Scientist: A loop tryptophan sits among several phenylalanines at this site on FliW, a flagellar assembly protein from Bacillaceae.

The target sequence is: MRITTKYHGEVDINPEQILLFPKGIPAFEEETQYTLLPFPNNDWFQILQSTNNPQLGFVTISPFVFFNDYDFLLDDASMEQLGYPSEGSIEILSILTVRDPFEDSTLNLQAPLVINRNEKIGKQLILNDTHYRIRHKISAN

The starting nanobody is: QLQLVESGGGLVQAGGSMRLSCAASRNIEDDLMGWHRQAPGKQRELVAKIFLTVAQYADSVKGRFTISRDNTKNTVYLQMNSLKVEDTAVYYCAAALGPRRWDYWGQGTQVTVSS

A model of the two together, with the target as the first chain:
Amino acid sequence: MRITTKYHGEVDINPEQILLFPKGIPAFEEETQYTLLPFPNNDWFQILQSTNNPQLGFVTISPFVFFNDYDFLLDDASMEQLGYPSEGSIEILSILTVRDPFEDSTLNLQAPLVINRNEKIGKQLILNDTHYRIRHKISAN
Amino acid sequence: QLQLVESGGGLVQAGGSMRLSCAASRNIEDDLMGWHRQAPGKQRELVAKIFLTVAQYADSVKGRFTISRDNTKNTVYLQMNSLKVEDTAVYYCAAALGPRRWDYWGQGTQVTVSS
């Protein structure tokens, strides 16, 4: 399957690697199909790219690279919407806003992307009643 | 395929300073690198890690220890200041292939802090 992307031009993707976000992503609720594309020369970063909107791609990285103690609970509704993932099937990504210098970059820790890799279903959570921020500096204490 | 060799450990008096080095067998500029330690009778714990220019520290060492690297020498450092007897441990350099696991380890270097 060939798609047009924001950062990679035209790419061929395996249809089995398409991730379904049934509720979309906040502010982009109509975009329900994404794929993860690797960054060139650094496998720690990935682009969550809409398969239907070439201009829509989010730079992501695991929040655990910068925040060892990052933690949250999946409520029962989120578990159901994600197809009841096992712990080993969950991938957690955060949207990264890259800055110059890099240590001024921020992660959206308030709204993690949670992906069931086995069922290929994703959801962006909104974490309420926490100290996590939408623009959490990666160099912050 | 990545070899890590620690050096710089030894005996030091409490309040003193010591710098550990970790030589890597290849370029590590884009790797997640860390220092761990294991005190006698305790589990191995993360002390510090660095990814690109961003470092994180265990609470027990914040303000006393600094992780850094010199990419031209493929070397990671741990500067340890204001050492305490509780810092006595074998210190290990490590590299990660994933965000919550450490896949490559050095053999360790002993640090002994005497009162």
């Amino acid at each position: 399957m060939r798609i047009t992307t924001k950062y990679h031009g035209e790419v061929d993707i395996n249809p089995e690697q398409i991730l379904l976000f049934p509720k979309g992503i906040p502010a982009f609720e109509e975009e329900t199909q994404y794929t993860l594309l690797p960054f060139p020369n650094n496998d720690w970063f990935q682009i969550l790219q809409s398969t239907n909107n070439p201009q829509l791609g989010f730079v992501t990285i695991s929040p655990f690279v910068f925040f060892n103690d990052y933690d949250f609970l999946l409520d029962d509704a989120s578990m159901e919407q994600l197809g009841y993932p096992s712990e080993g099937s969950i991938e957690i990504l955060s949207i990264l806003t890259v800055r110059d210098p890099f240590e001024d970059s921020t992660l959206n820790l308030q709204a993690p992307l949670v992906i069931n890799r086995n069922e290929k279903i994703g959801k962006q959570l909104i974490l309420n009643d926490t100290h996590y921020r939408i623009r959490h500096k990666i160099s912050a204490n | 395929q990545l070899q890590l060799v620690e050096s710089g450990g030894g005996l030091v008096q409490a309040g003193g300073s010591m710098r550990l080095s970790c030589a890597a067998s290849r370029n590590i500029e884009d790797d997640l690198m860390g220092w761990h330690r294991q005190a006698p009778g305790k589990q191995r714990e993360l002390v510090a890690k660095i990814f690109l220019t961003v470092a994180q520290y265990a609470d027990s060492v914040k303000g006393r220890f600094t992780i850094s690297r010199d990419n031209t020498k493929n070397t990671v450092y741990l500067q340890m200041n204001s050492l305490k007897v509780e810092d006595t441990a074998v210190y290990y350099c490590a590299a990660a292939l994933g965000p919550r696991r450490w896949d490559y380890w050095g053999q360790g270097t002993q640090v002994t802090v005497s009162s």

How do the two meet?

Colleague: That tryptophan is the target's W44, and the binder touches it with L32 in CDR1, F51 in CDR2 and P99 in CDR3. CDR2 also reaches the target's helical residues F64 to F66, F102 and E103. All structures and binding effects here are computed from modelled interfaces, not measured. Numbering runs sequentially along each chain, without an antibody scheme.

Scientist: The binder's D30, in CDR1, only grazes the target's N41, N42 and W44. What does D30N do?

Colleague: Predicted affinity increases, and this variant becomes the parent, the design that further mutations build on. N30 rests against N42 and hydrogen-bonds to W44 through its backbone, while binder Q56 gains a hydrogen bond to the backbone of target F66. A neutral amide probably settles against this loop more easily than a carboxylate, which is costly to strip of water.

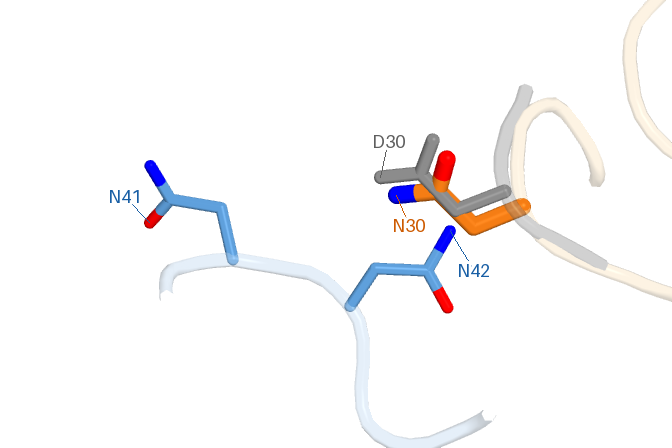
D30N beside target N41 and N42, with the old side chain gray, the new one orange and target residues blue. Throughout, dashed lines are the polar contacts of just the one model drawn; a bond that most other predictions lack is treated as absent in the text.

Scientist: Besides those N30 contacts, the binder's T53 in CDR2 hydrogen-bonds to target E103, and its R100 in CDR3 lies against target F64. What about N30T+T53D+R100I?

Colleague: Predicted affinity is far lower, so the parent stays. T30 keeps the backbone bond to W44 but leaves N42, D53 hardly reaches E103, and I100 has no stable contact. Binder Q56 also loses its bond to F66. Placing an acid near E103 may cause repulsion, but the three effects cannot be separated here.

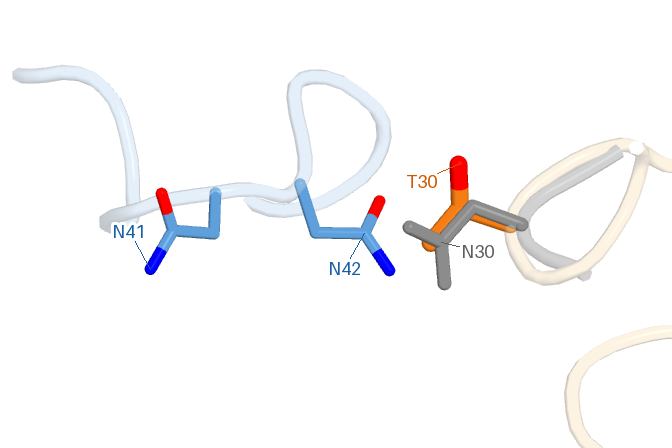
N30T with target N41 and N42.

Scientist: Binder F51 sits among the target's W44, F45, I61, V65 and F66. How does F51W fare?

Colleague: It is predicted to impair binding severely and is dropped. The variant has no reliable modelled placement, so its contacts are unknown. The larger indole may simply not fit a hydrophobic pocket that accommodates a phenyl ring.

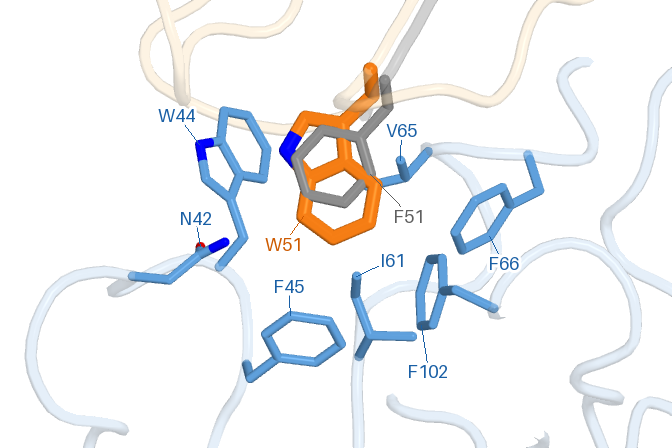
F51W among target N42, W44, F45, I61, V65, F66 and F102.

Scientist: In CDR1, L32 leans on target W44. What happens with L32M?

Colleague: Predicted affinity is essentially unchanged, and the parent keeps leucine. Methionine holds on to W44 and also reaches target V65. Perhaps the cost of ordering a more flexible side chain offsets that extra contact.

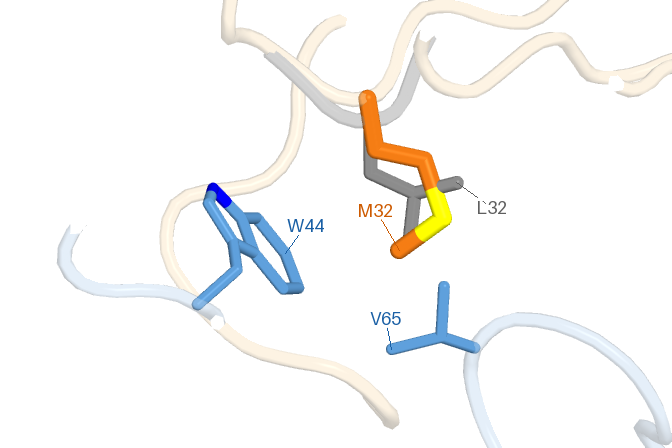
L32M with target W44 and V65.

Scientist: Take V54A+Q56M+R100Q. In CDR2, V54 touches target F66, F102, E103 and I138, while Q56 lies against F66 and hydrogen-bonds to the backbones of F66 and I138. R100 rests on target F64.

Colleague: The variant comes out level in the prediction and is not carried forward. A54 loses F66 but keeps its other partners, M56 touches F66 without the hydrogen bonds, and Q100 still rests on F64. Binder F51 additionally reaches F102. Either each mutation is tolerated, or gains and losses cancel.

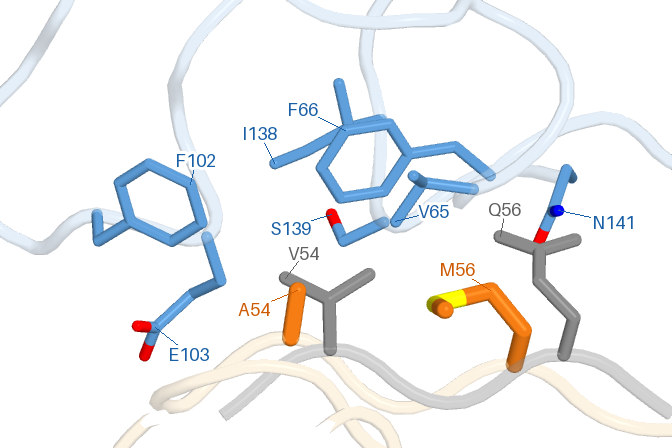
V54A and Q56M near target V65, F66, F102, E103, I138 and N141.

Scientist: And N30Y+K49Y+L97N? N30 contacts target N42 and W44, K49 in CDR2 hydrogen-bonds to the backbones of target F64 and V65, and L97 in CDR3 brushes W44.

Colleague: That combination is predicted to destabilize the complex greatly, so the parent stands. No dependable binding arrangement emerges. Lysine's ammonium group suits backbone carbonyls, and a bulky tyrosine might disrupt that pairing, although either of the other mutations could contribute.

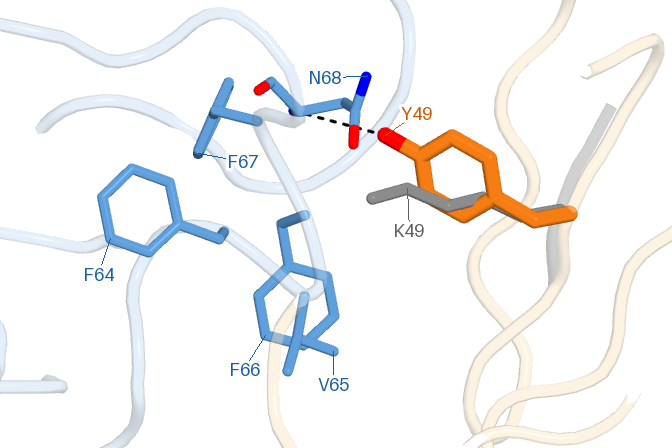
K49Y beside target F64, V65, F66, F67 and N68.

Scientist: What does L97K do alone, at that same glancing contact with target W44?

Colleague: It leaves predicted affinity about where it is, and L97 stays. Lysine also only skims W44. With so little contact, the position seems indifferent to this exchange of a hydrophobic side chain for a charged one.

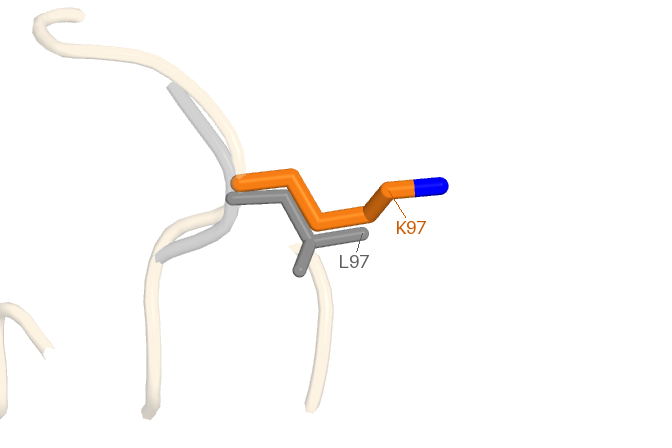
L97K, with no target residue near enough to be drawn.

Scientist: How about N30S+T53R+G98V? In the parent, N30 meets target N42 and W44, T53 bonds to target E103, and G98 in CDR3 scarcely reaches W44.

Colleague: It comes out neither ahead nor behind in the prediction, so none of these is kept. R53 lies against E103 and forms a salt bridge with it. S30 retains the backbone bond to W44 but loses N42, V98 remains peripheral, and binder Q56 loses its bond to target F66. The favorable charge pairing may be balancing those losses.

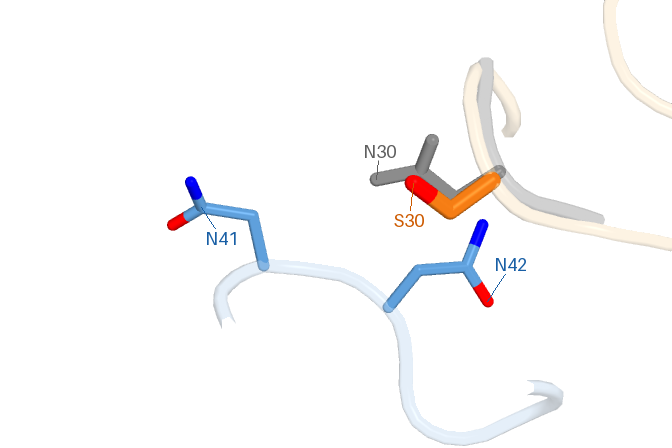
N30S with target N41 and N42.

Scientist: Back at binder L32, which rests on target W44, what is the effect of L32I?

Colleague: Predicted affinity decreases, and leucine remains. Isoleucine touches target W44 and V65, just as methionine does, so the contacts alone don't explain the difference. Branching next to the backbone may fit less comfortably here, since neither leucine nor methionine has that shape.

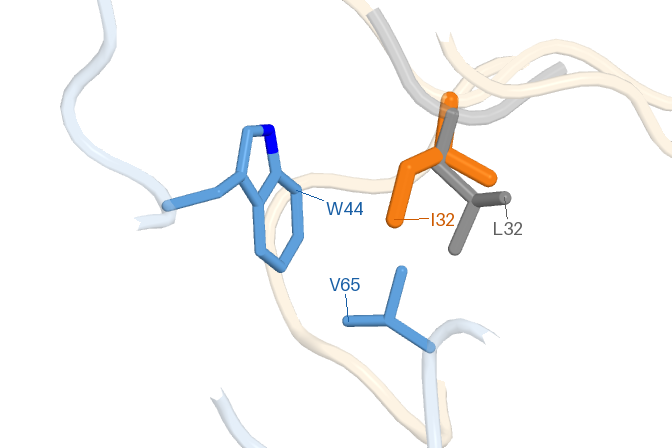
L32I with target W44 and V65.

Scientist: Binder Q56 lies against target F66 and bonds to the backbones of F66 and I138. What does Q56V do?

Colleague: It is predicted to improve binding, making D30N+Q56V the parent. Valine gives up those hydrogen bonds and nestles against target F66 and N141, while binder N30 loses its backbone bond to W44. A compact hydrophobic group may suit the edge of F66 better than a long, flexible one, and glutamine's bonds may be worth little in competition with water.

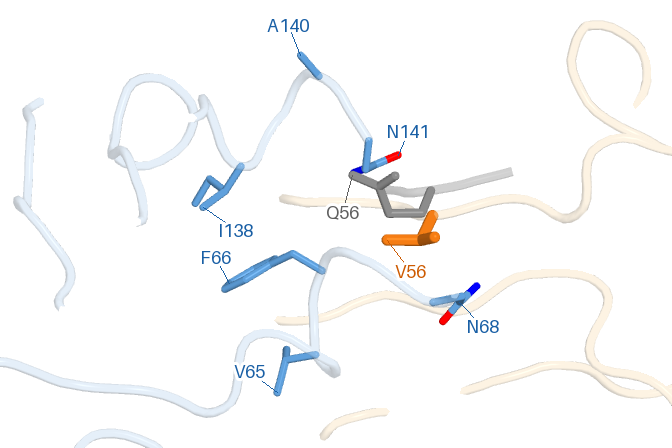
Q56V among target V65, F66, N68, I138, A140 and N141.

Scientist: The binder's R100 still lies on target F64. How does R100I behave by itself?

Colleague: It falls behind the parent in the prediction and is set aside. Isoleucine makes only marginal contact with F64. Arginine and glutamine both reach that ring, which suggests that side-chain reach matters more here than hydrophobicity alone.

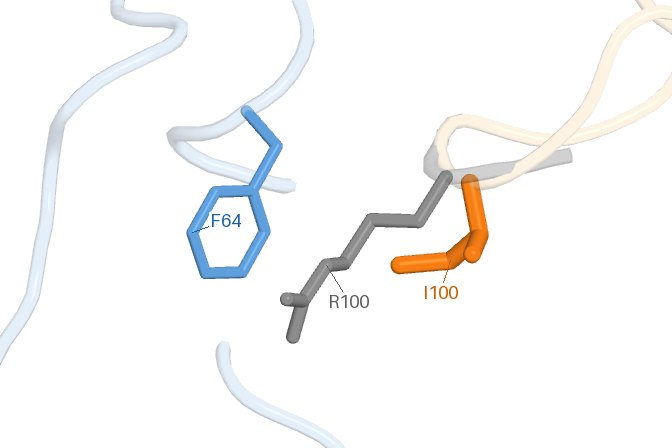
R100I beside target F64.

Scientist: What about F51Y, where the binder's phenyl ring meets target W44, F45, I61, V65 and F66?

Colleague: Predicted affinity decreases sharply, so F51 stays. Tyrosine keeps all those partners and adds a hydrogen bond to target N42. Elsewhere, binder N30 regains its bond to W44 and V56 loses target N141. These contacts don't account for so large a drop. Possibly the hydroxyl is costly to bury, or shifts the binder as the pocket makes room for it.

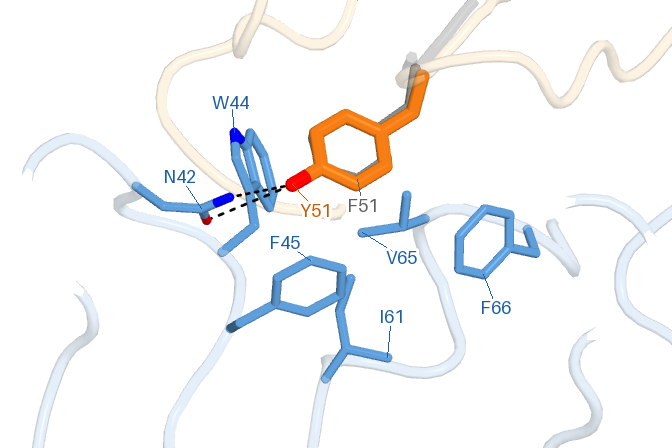
F51Y among target N42, W44, F45, I61, V65 and F66.

Scientist: Binder G98 is at the fringe of target W44. Does G98S change anything?

Colleague: Predicted affinity holds steady, and the parent keeps glycine. Serine is just as peripheral, probably too loosely engaged to matter. Binder N30 recovers its backbone bond to W44, without evident benefit.

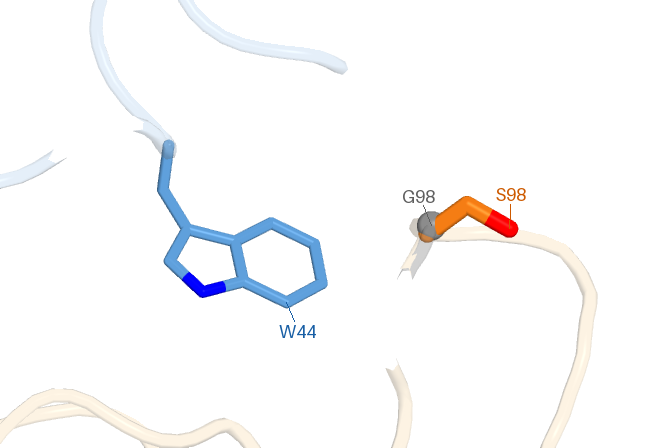
G98S near target W44.

Scientist: And F51G, at the binder position surrounded by target W44, F45, I61, V65 and F66?

Colleague: The variant comes out far behind in the prediction and is discarded. It cannot be placed on the target with confidence. Removing the ring presumably leaves the pocket empty and loosens CDR2. Together with the tryptophan and tyrosine results, this points to a need for both matching size and a nonpolar ring.

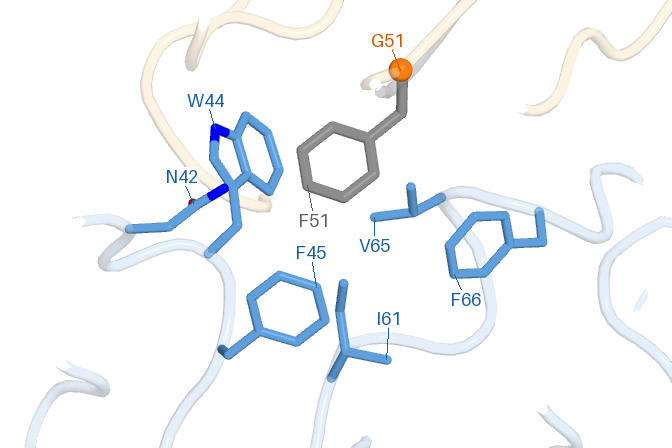
F51G laid onto the parent's pose, with target N42, W44, F45, I61, V65 and F66.

Scientist: Consider T53P+A55P+D103G. In CDR2, T53 hydrogen-bonds to target E103 and the backbone of A55 bonds to target N141. The binder's own D103, in CDR3, has no lasting contact with the target.

Colleague: Predicted affinity is higher, and all three mutations join the parent. P53 presses against target F102 and E103, P55 preserves the backbone bond to N141, and G103 remains unengaged. Binder N30 regains its bond to W44, while framework D59 comes close to target D69, a potentially repulsive pairing. The prolines may hold CDR2 in a shape suited to binding, but no single mutation can take the credit.

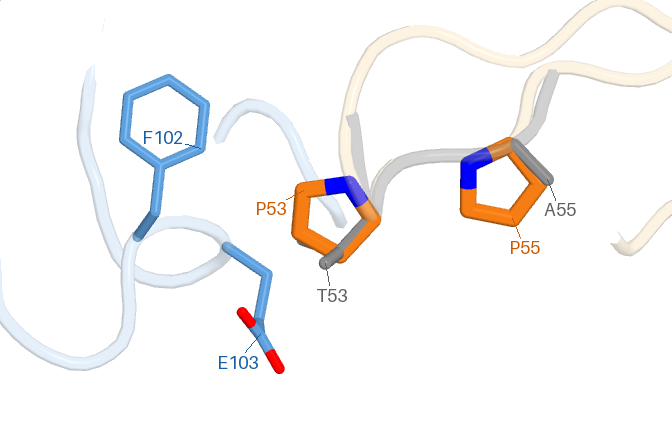
T53P and A55P with target F102 and E103.

Scientist: In this parent, V56 rests against target F66 and N141. What follows from V56T?

Colleague: It is predicted to destabilize the complex, so valine is retained. Threonine only brushes target V65 and F66, and binder P55 loses its bond to N141. The two side chains have nearly the same shape, so trading a methyl for a hydroxyl probably spoils a nonpolar contact.

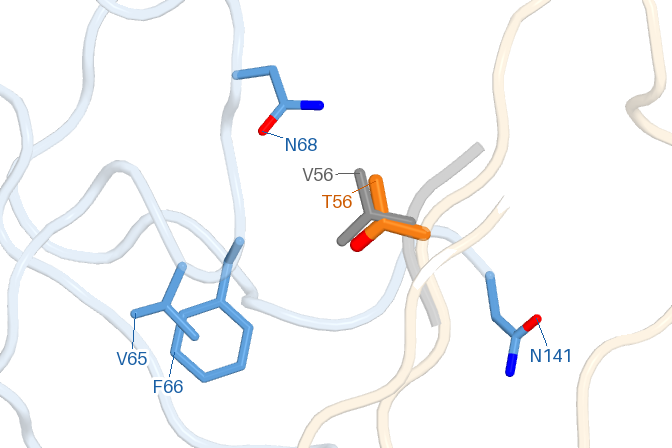
V56T near target V65, F66, N68 and N141.

Scientist: What does G98E do, where the binder's glycine lightly meets target W44?

Colleague: There is no appreciable change in predicted affinity, and the parent stays. Glutamate hardly engages W44 either, and binder V54 loses its contact with target F102. As with serine, the side chain seems to have little to interact with.

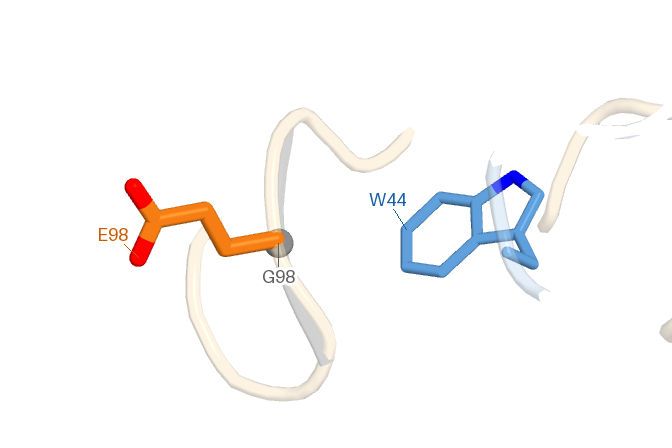
G98E near target W44.

Scientist: L52 in CDR2 touches target F45 and F102. How does L52V compare?

Colleague: Predicted affinity is lower, and leucine is kept. Valine loses F45 and only grazes F102. Being one carbon shorter, it probably cannot bridge the two rings.

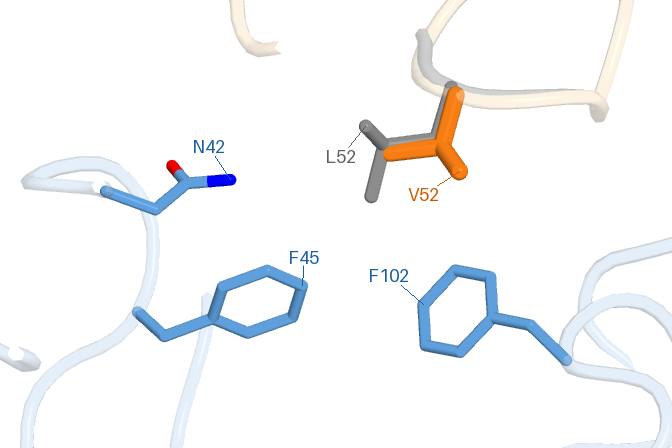
L52V with target N42, F45 and F102.

Scientist: Which design ranks highest overall?

Colleague: The one carrying D30N+T53P+A55P+Q56V+D103G. Its predicted affinity is far higher than that of the starting nanobody, and its interface is modelled with confidence.

Its sequence is: QLQLVESGGGLVQAGGSMRLSCAASRNIENDLMGWHRQAPGKQRELVAKIFLPVPVYADSVKGRFTISRDNTKNTVYLQMNSLKVEDTAVYYCAAALGPRRWGYWGQGTQVTVSS

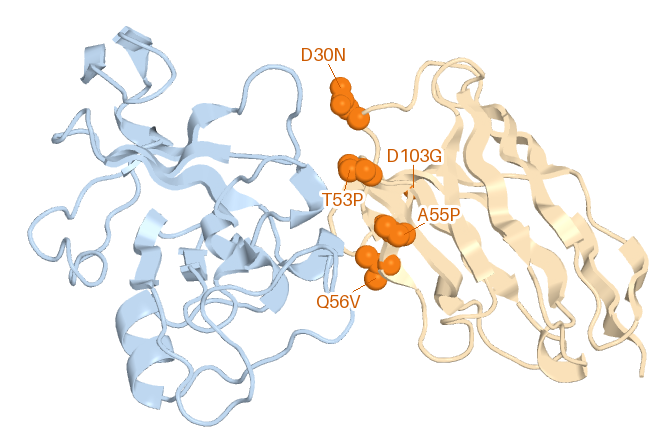
The whole final complex, with the target pale blue, the binder pale orange and side chains that differ from the start as orange spheres.

Scientist: So what does this target want from a binder?

Colleague: The predictions favor closely fitted nonpolar side chains against its aromatic patch, mostly from CDR2. That means phenylalanine at binder position 51, in the pocket of target W44, F45, I61, V65 and F66, leucine at 52 to span F45 and F102, and valine at 56 against F66. Binder V54 extends this surface, and K49 hydrogen-bonds to the target backbone, though neither is varied alone. Prolines at 53 and 55 are favored as a set with glycine at 103.

Around that core, the predictions favor neutral asparagine over aspartate at binder position 30, beside target N41 and N42, leucine at 32 against W44, and a side chain at 100 long enough to reach F64. Binder positions 97 and 98 accept the single mutations tried, without gain. The predictions argue against enlarging, hydroxylating or removing the ring at 51, shortening 52, using threonine at 56, or placing isoleucine at 32 or 100. An acid facing target E103 is also suspect. An added hydrogen bond or contact does not by itself raise predicted affinity here, where fit appears to count for more.